# Substitutions in a nanobody against a NIPSNAP domain-containing protein

The target, a NIPSNAP domain-containing protein: MIYEWRIYEAYPGRLDALNERFAKITLKYFEKHGIKVVGFWTAIIGTSNVLYYMVAFEDLAHRERAWNAFAADQGWVKARKETEEKAGGPLTERIVNMIFKPTDYSPMK

The starting nanobody, numbered sequentially along its chain: EVQLVESGGGVVQPGRSLRLSCAASGFTLSEYIMHWVRQAPGKGLEWIGNIEDFDYTDYNPSLKSLVTISRDDSTNTLYLQMNSLRAEDTAIYYCARLSGIGPEYLRRGRSWGKGTLVTVSS

Predicted structure:
Amino acid sequence: MIYEWRIYEAYPGRLDALNERFAKITLKYFEKHGIKVVGFWTAIIGTSNVLYYMVAFEDLAHRERAWNAFAADQGWVKARKETEEKAGGPLTERIVNMIFKPTDYSPMK
Amino acid sequence: EVQLVESGGGVVQPGRSLRLSCAASGFTLSEYIMHWVRQAPGKGLEWIGNIEDFDYTDYNPSLKSLVTISRDDSTNTLYLQMNSLRAEDTAIYYCARLSGIGPEYLRRGRSWGKGTLVTVSS
Repeated sequence: MIYEWRIYEAYPGRLDALNERFAKITLKYFEKHGIKVVGFWTAIIGTSNVLYYMVAFEDLAHRERAWNAFAADQGWVKARKETEEKAGGPLTERIVNMIFKPTDYSPMK
Repeated sequence: EVQLVESGGGVVQPGRSLRLSCAASGFTLSEYIMHWVRQAPGKGLEWIGNIEDFDYTDYNPSLKSLVTISRDDSTNTLYLQMNSLRAEDTAIYYCARLSGIGPEYLRRGRSWGKGTLVTVSS
């Protein structure tokens, strides 16, 4: 397995809307497109107004197919646009990702 | 340092097309939602559109049929394609990272270029 860490820096006041979109909409589309969720976190100590999450793929080829299918899904595209229209604009300002290979001693491989 | 440099402006005839460029340095353009904004003579700032992750775009409804935003991550460059230009499209065009949503953030922008002037006249 490979793991992708994603860091979503929300616009001021928009973290709640971002969390709601993930909980009510985005997770269904992740499941539809074979994007395995590891977890979602916000900081207790660290940078505020940021959503952290990790997903897993079999390999980079699976990752490419899964993200491309998700991004092109017209149901997701429409739902995403509706949430941004309701909020008065985009929810996130910056997205950073990193892709990890587990070490041999990692409990999660 | 963070810099945004717009180019490609000039005088064009009505009905023609023009592509503006925005060269970014000091940051990775694809990590940020990026915006195009314009200011016509004697008017306030007008949001044109943005580009997000997966190249999702959103546009000002009044401009949606006339503009396309794209980017080239390998050259860290943002583009604005404008078609069927009209005299009312005469403005200074800016690319920007905005620090929030709302009119105050259009004026306060986290990073703005100097702009490039587009004049549409015969």

Every structure and every effect on binding described here is a computational prediction, not a measurement.

## Tyr32Gly and Ser99Tyr

Tyr32Gly in CDR1 with Ser99Tyr in CDR3 is predicted to bind far worse than the starting design, which remains the baseline. Binder Tyr32 lies against target Arg94 and hydrogen-bonds to it, while binder Ser99 only grazes the target. The variant cannot be placed reliably, so either the lost ring or the added bulk could be responsible.

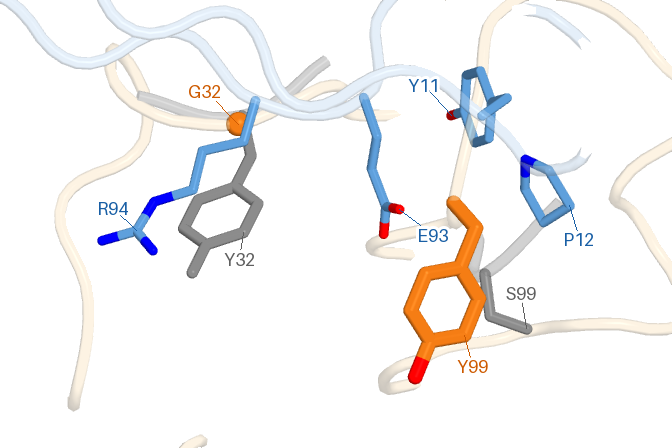
Ser99Tyr and Tyr32Gly overlaid on the baseline pose, with old side chains gray, new ones orange, and target Tyr11, Pro12, Glu93 and Arg94 blue. Each close-up shows one of several predicted models, with close polar atoms joined by dashes; the description keeps to bonds found in a majority of the models.

## Tyr32Trp and Ser99Arg

Tyr32Trp with Ser99Arg gives a predicted gain, and both enter the baseline. Binder Trp32 gives up the hydrogen bond but rests against target Glu93 as well as Arg94. The nanobody's Arg99 stays as marginal as serine was, and its Ile101 loses touch with target Arg14. The broader ring plausibly helps by covering two long side chains, though its effect is not isolated.

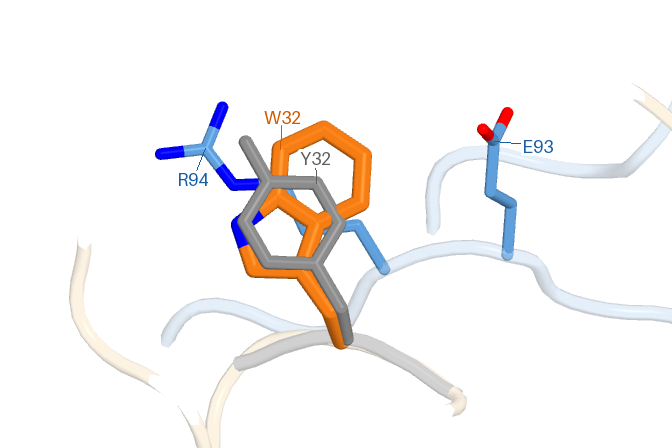
Tyr32Trp beside target Glu93 and Arg94.

## Asp53Trp and Tyr56Phe

Predicted affinity is lower with Asp53Trp and Tyr56Phe, both in CDR2, so neither is kept. Binder Trp53 spreads along target Thr92 to Ile95, where aspartate touched only Ile95. Binder Phe56 still meets target Ala71, Val77 and Arg80, but without a hydroxyl it cannot hydrogen-bond to the target's Trp76 or Ala71 backbone. Elsewhere, binder Asp58 approaches the like-charged target Glu84. Wider contact does not guarantee a predicted gain.

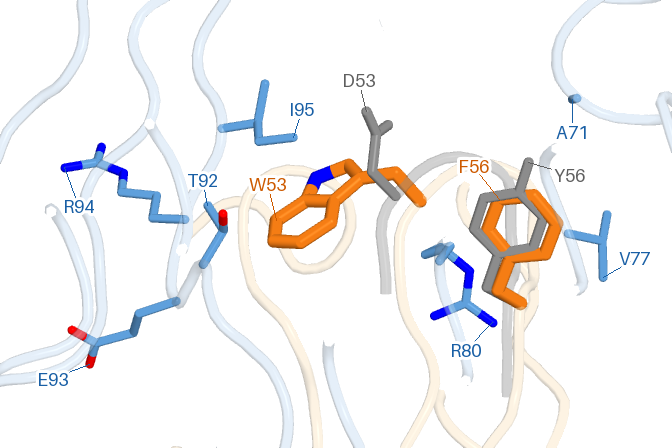
Tyr56Phe and Asp53Trp with target Ala71, Val77, Arg80 and Thr92 to Ile95.

## Tyr56Thr and Arg99Lys

Combining Tyr56Thr with Arg99Lys brings a predicted loss, and the baseline stands. The short binder Thr56 reaches only target Arg80, giving up tyrosine's hydrogen bonds and its packing against target Ala71 and Val77. Binder position 99 hardly engages the target either way, making the missing ring the likelier cause.

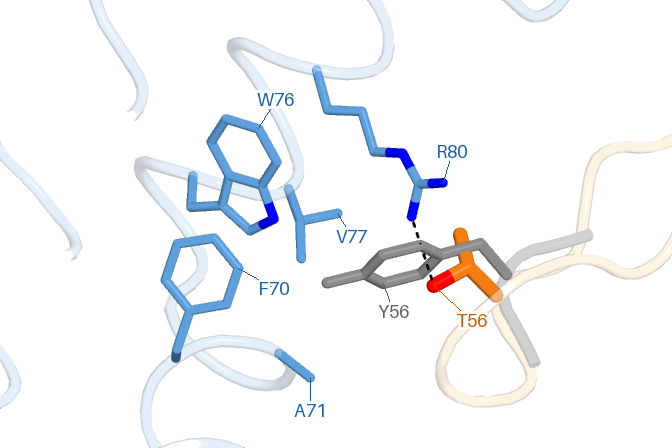
Tyr56Thr among target Phe70, Ala71, Trp76, Val77 and Arg80.

## Glu31Tyr and Leu98Gly

Glu31Tyr in CDR1 with Leu98Gly in CDR3 is predicted to be highly damaging and is dropped. Binder Tyr31 keeps the backbone hydrogen bond to target Ile95 but cannot replace glutamate's salt bridge to target Arg94. The backbone of binder Gly98 bonds to target Tyr11, and the salt bridge with target Glu93 passes from binder Arg110 to Arg99. These new contacts apparently cannot offset the lost charge pair or a more flexible loop.

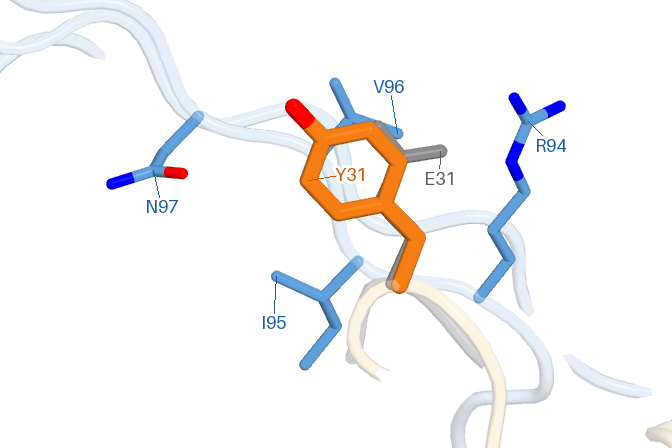
Glu31Tyr along target Arg94 to Asn97.

## Ile33Ser and Asp53Glu

Ile33Ser in CDR1 with Asp53Glu is predicted to bind better and becomes the baseline. Binder Ser33 lets go of target Pro90 but retains contact with target Tyr11 and backbone pairing with target Glu93. Binder Glu53 makes a salt bridge to target Arg6 that the preceding baseline lacks, perhaps because an extra methylene eases the reach. Binder Ile101 also regains target Arg14. Either substitution could account for the result.

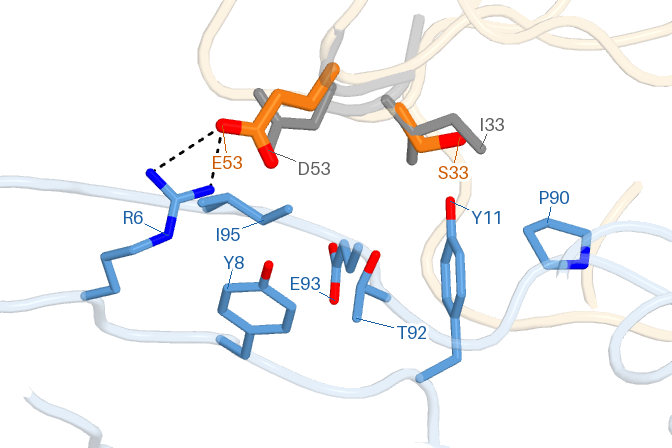
Ile33Ser and Asp53Glu with target Arg6, Tyr11, Pro90, Glu93 and Ile95.

## Glu31Ile and Arg110Lys

Glu31Ile with Arg110Lys in CDR3 produces a large predicted loss, leaving the baseline unchanged. Both alter salt bridges: binder Glu31 pairs with target Arg94, and binder Arg110 with target Glu93. Isoleucine has no charge, and lysine keeps its charge with a different geometry. No dependable complex emerges to show which matters more.

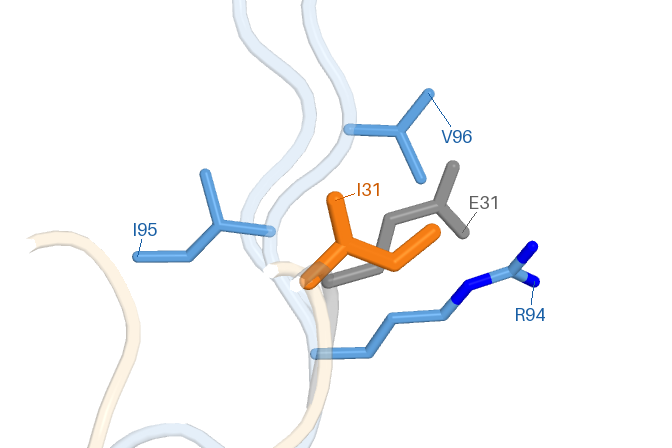
Glu31Ile overlaid on the baseline pose beside target Arg94, Ile95 and Val96.

## Ser33Asp and Tyr56Asn

With Ser33Asp and Tyr56Asn, predicted affinity is far lower, and the pair is discarded. The variant's placement is uncertain, so only the old contacts offer clues. Binder Asp33 would bring a negative charge near target Glu93, while binder Asn56 is probably too short to span target Ala71, Trp76 and Arg80 as tyrosine does.

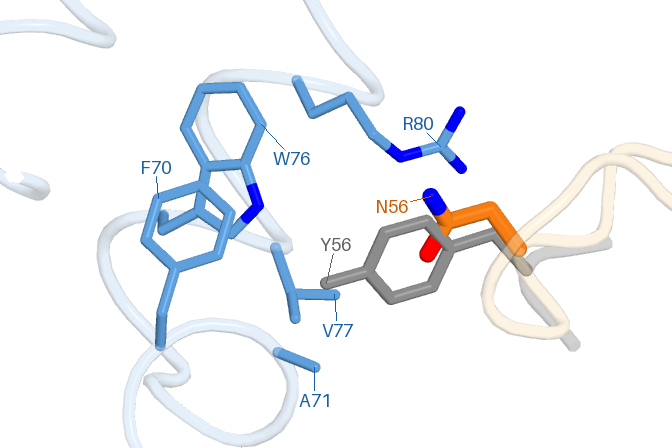
Tyr56Asn overlaid on the baseline pose among target Ala71, Trp76, Val77 and Arg80.

## Glu31Val, Gly100Tyr and Ile101Asp

Glu31Val with the CDR3 substitutions Gly100Tyr and Ile101Asp is predicted to bind much worse and is not retained. The nanobody shifts, taking its residue 31 from target Arg94 and Ile95 over to Arg63 and Trp67. Binder Ile101 had nestled against target Tyr11, Arg14 and Pro90, whereas neither new CDR3 residue holds a consistent contact. Losing a charge pair and a hydrophobic anchor together may explain the movement.

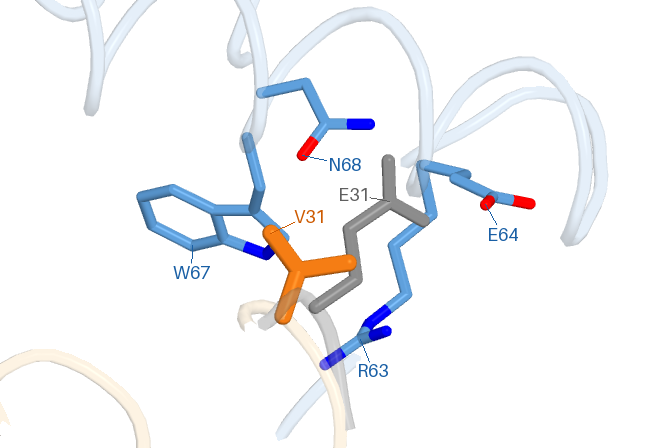
Glu31Val near target Arg63, Glu64, Trp67 and Asn68, with the old binder overlaid on the new pose.

## Ser33Asn and Tyr56Phe

Ser33Asn with Tyr56Phe is predicted to be tolerated, about level with the baseline, which stays. Binder Asn33 adds a hydrogen bond to the backbone of target Thr92, while binder Phe56 loses the hydroxyl's bonds and contact with target Val77. The effects may cancel, or both may be small. This hints that Asp53Trp was the costlier partner when Tyr56Phe appeared earlier.

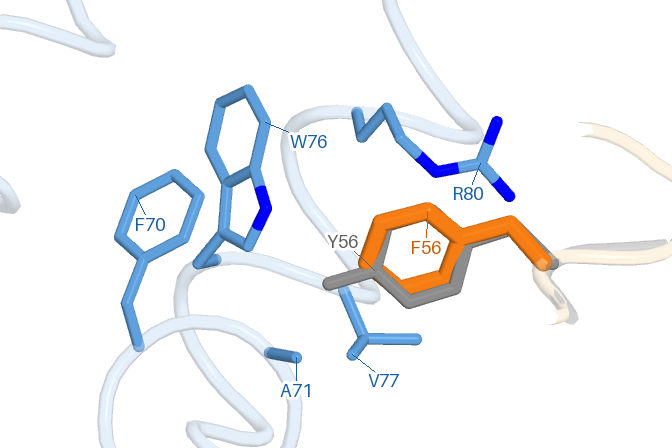
Tyr56Phe among target Phe70, Ala71, Trp76, Val77 and Arg80.

## Ser33Arg and Phe54Val

Pairing Ser33Arg with Phe54Val in CDR2 gives a steep predicted loss, so the baseline holds. Binder Arg33 adds a salt bridge to target Glu84 and hydrogen bonds to target Thr92. However, binder Val54 falls out of contact, where phenylalanine lay against target Trp67, Phe70 and Ala71. Uncovering this hydrophobic helical patch may outweigh the polar additions, although arginine's bulk could also contribute.

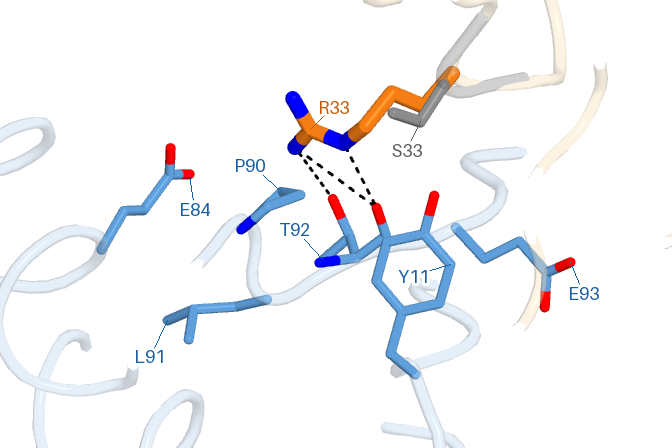
Ser33Arg with target Tyr11, Glu84 and Pro90 to Glu93.

## Ser30Arg, Glu52Met and Asp58Tyr

Ser30Arg in CDR1 with Glu52Met and Asp58Tyr in CDR2 is predicted to be advantageous, and all three are carried forward. Both old acids form salt bridges with target Arg80, but also sit near the negative target Glu84. Binder Met52 instead lies against target Thr92, Arg94 and Ile95, and binder Tyr58 covers target Glu84, Glu85, Gly88 and Gly89.

Binder Asn50 and Tyr105 also pick up target Pro90 and Pro12, respectively. Packing seems to suit this mixed-charge surface better than acids that are both attracted and repelled. Binder position 30 makes no lasting contact before or after, so its role is unexplained.

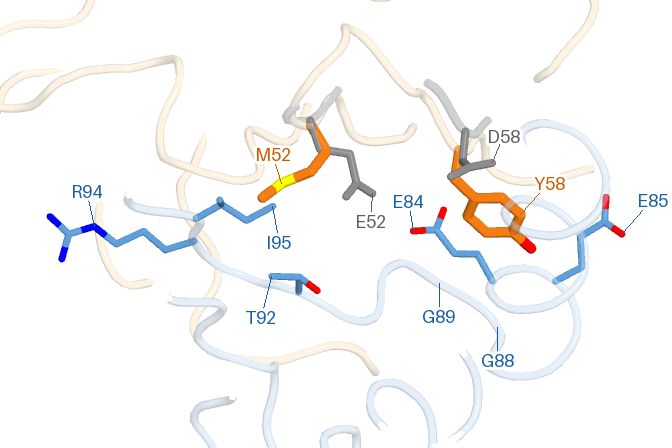
Glu52Met and Asp58Tyr with target Glu84, Glu85, Gly88, Gly89, Thr92, Arg94 and Ile95.

## Ser33Trp and Phe54Tyr

Ser33Trp with Phe54Tyr is predicted to bind far worse and is set aside. No trustworthy arrangement is found for the complex. Binder Trp33 may crowd target Tyr11 and Glu93, both hydrogen-bond partners of the serine, and binder Tyr54 may push a polar hydroxyl toward target Trp67 and Ala71.

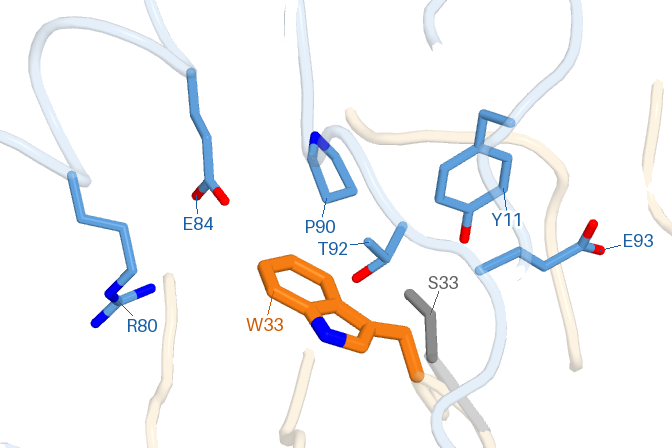
Ser33Trp with target Tyr11, Arg80, Glu84, Pro90, Thr92 and Glu93.

## Glu53Gln, Leu98Asn and Gly100Leu

Glu53Gln, Leu98Asn and Gly100Leu together leave predicted affinity much lower, and none is adopted. Neutral glutamine cannot keep binder Glu53's salt bridge to target Arg6. Binder Leu98 and Gly100 only brush the surface around target Tyr11, but may shape CDR3. With the binding geometry unresolved, both explanations remain tentative.

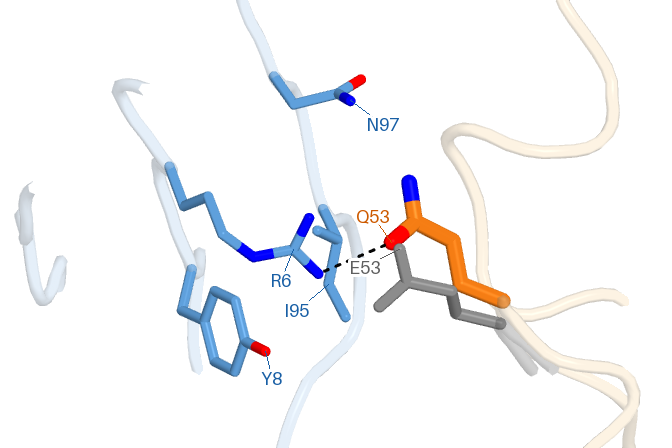
Glu53Gln near target Arg6, Tyr8, Ile95 and Asn97.

## Glu31Arg, Asn50Leu and Tyr58Phe

Glu31Arg with Asn50Leu and Tyr58Phe in CDR2 is predicted to be severely damaging, and the baseline is kept. Binder Arg31 replaces the salt-bridge partner of target Arg94 with a like charge. Binder Leu50 still touches target Pro90, while binder Phe58 leaves target Glu84, Glu85 and Gly88. Binder Met52 also slips off target Arg94 and Ile95. The charge reversal is a likely contributor, given the earlier replacements of Glu31.

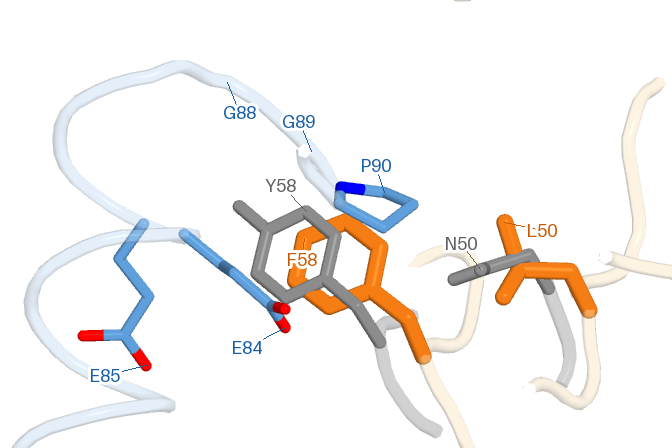
Tyr58Phe and Asn50Leu with target Glu84, Glu85 and Gly88 to Pro90.

## Tyr56Glu, Tyr58Lys and Ile101Asn

Tyr56Glu, Tyr58Lys and Ile101Asn cause a large predicted loss and are not carried forward. The original binder residues cover patches around target Ala71, Glu84 and Tyr11, respectively. Charged or polar replacements probably sacrifice that packing and cost more to remove from water, but the variant yields no reliable structure to confirm this.

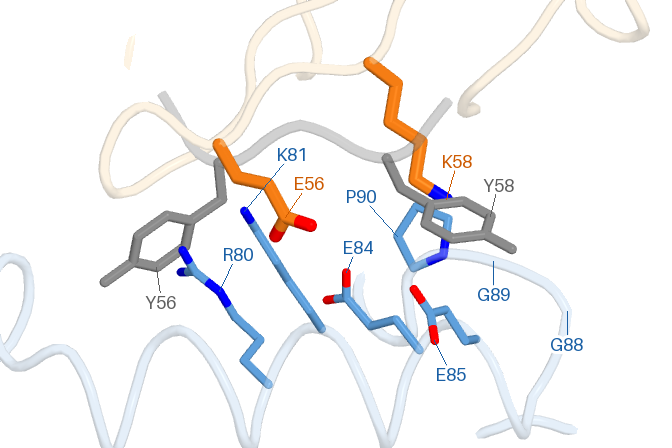
Tyr56Glu and Tyr58Lys with target Arg80, Lys81, Glu84, Glu85 and Gly88 to Pro90.

## The resulting design

The best design carries Ser30Arg, Tyr32Trp, Ile33Ser, Glu52Met, Asp53Glu, Asp58Tyr and Ser99Arg. It is predicted to bind far better than the start, with a confidently modelled interface.

Its sequence: EVQLVESGGGVVQPGRSLRLSCAASGFTLREWSMHWVRQAPGKGLEWIGNIMEFDYTYYNPSLKSLVTISRDDSTNTLYLQMNSLRAEDTAIYYCARLRGIGPEYLRRGRSWGKGTLVTVSS

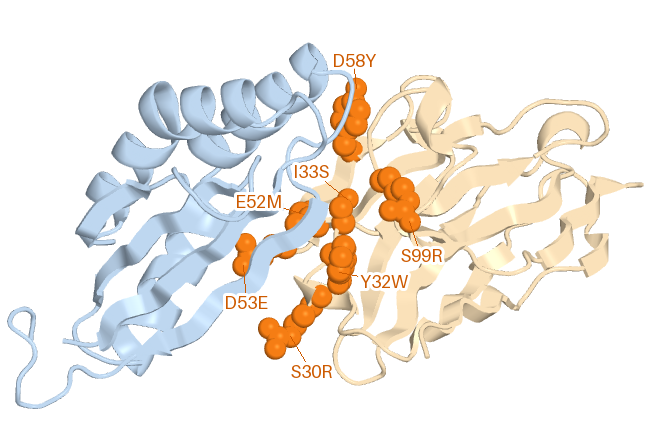
The final complex, with the target pale blue, the binder pale orange and side chains that differ from the start as orange spheres.

## What this target wants from a binder

Because substitutions came in groups, these preferences are inferences. Along the target strand from Glu93 to Ile95, the predictions favor backbone pairing with binder positions 31 and 33, a broad aromatic at 32 and a small, neutral residue at 33. They also favor complementary charges: binder Glu31, Glu53 and Arg110 opposite target Arg94, Arg6 and Glu93, respectively.

Elsewhere they favor packing, with aromatics at binder positions 54, 56 and 58 against the target's helical surface, methionine at 52 against the strand, and isoleucine at 101 beside target Tyr11 and Pro90.

The predictions disfavor variants that replace binder Glu31, put a very large or acidic residue at 33, strip the CDR2 rings, or alter Leu98 or Gly100, even when new contacts appear in exchange.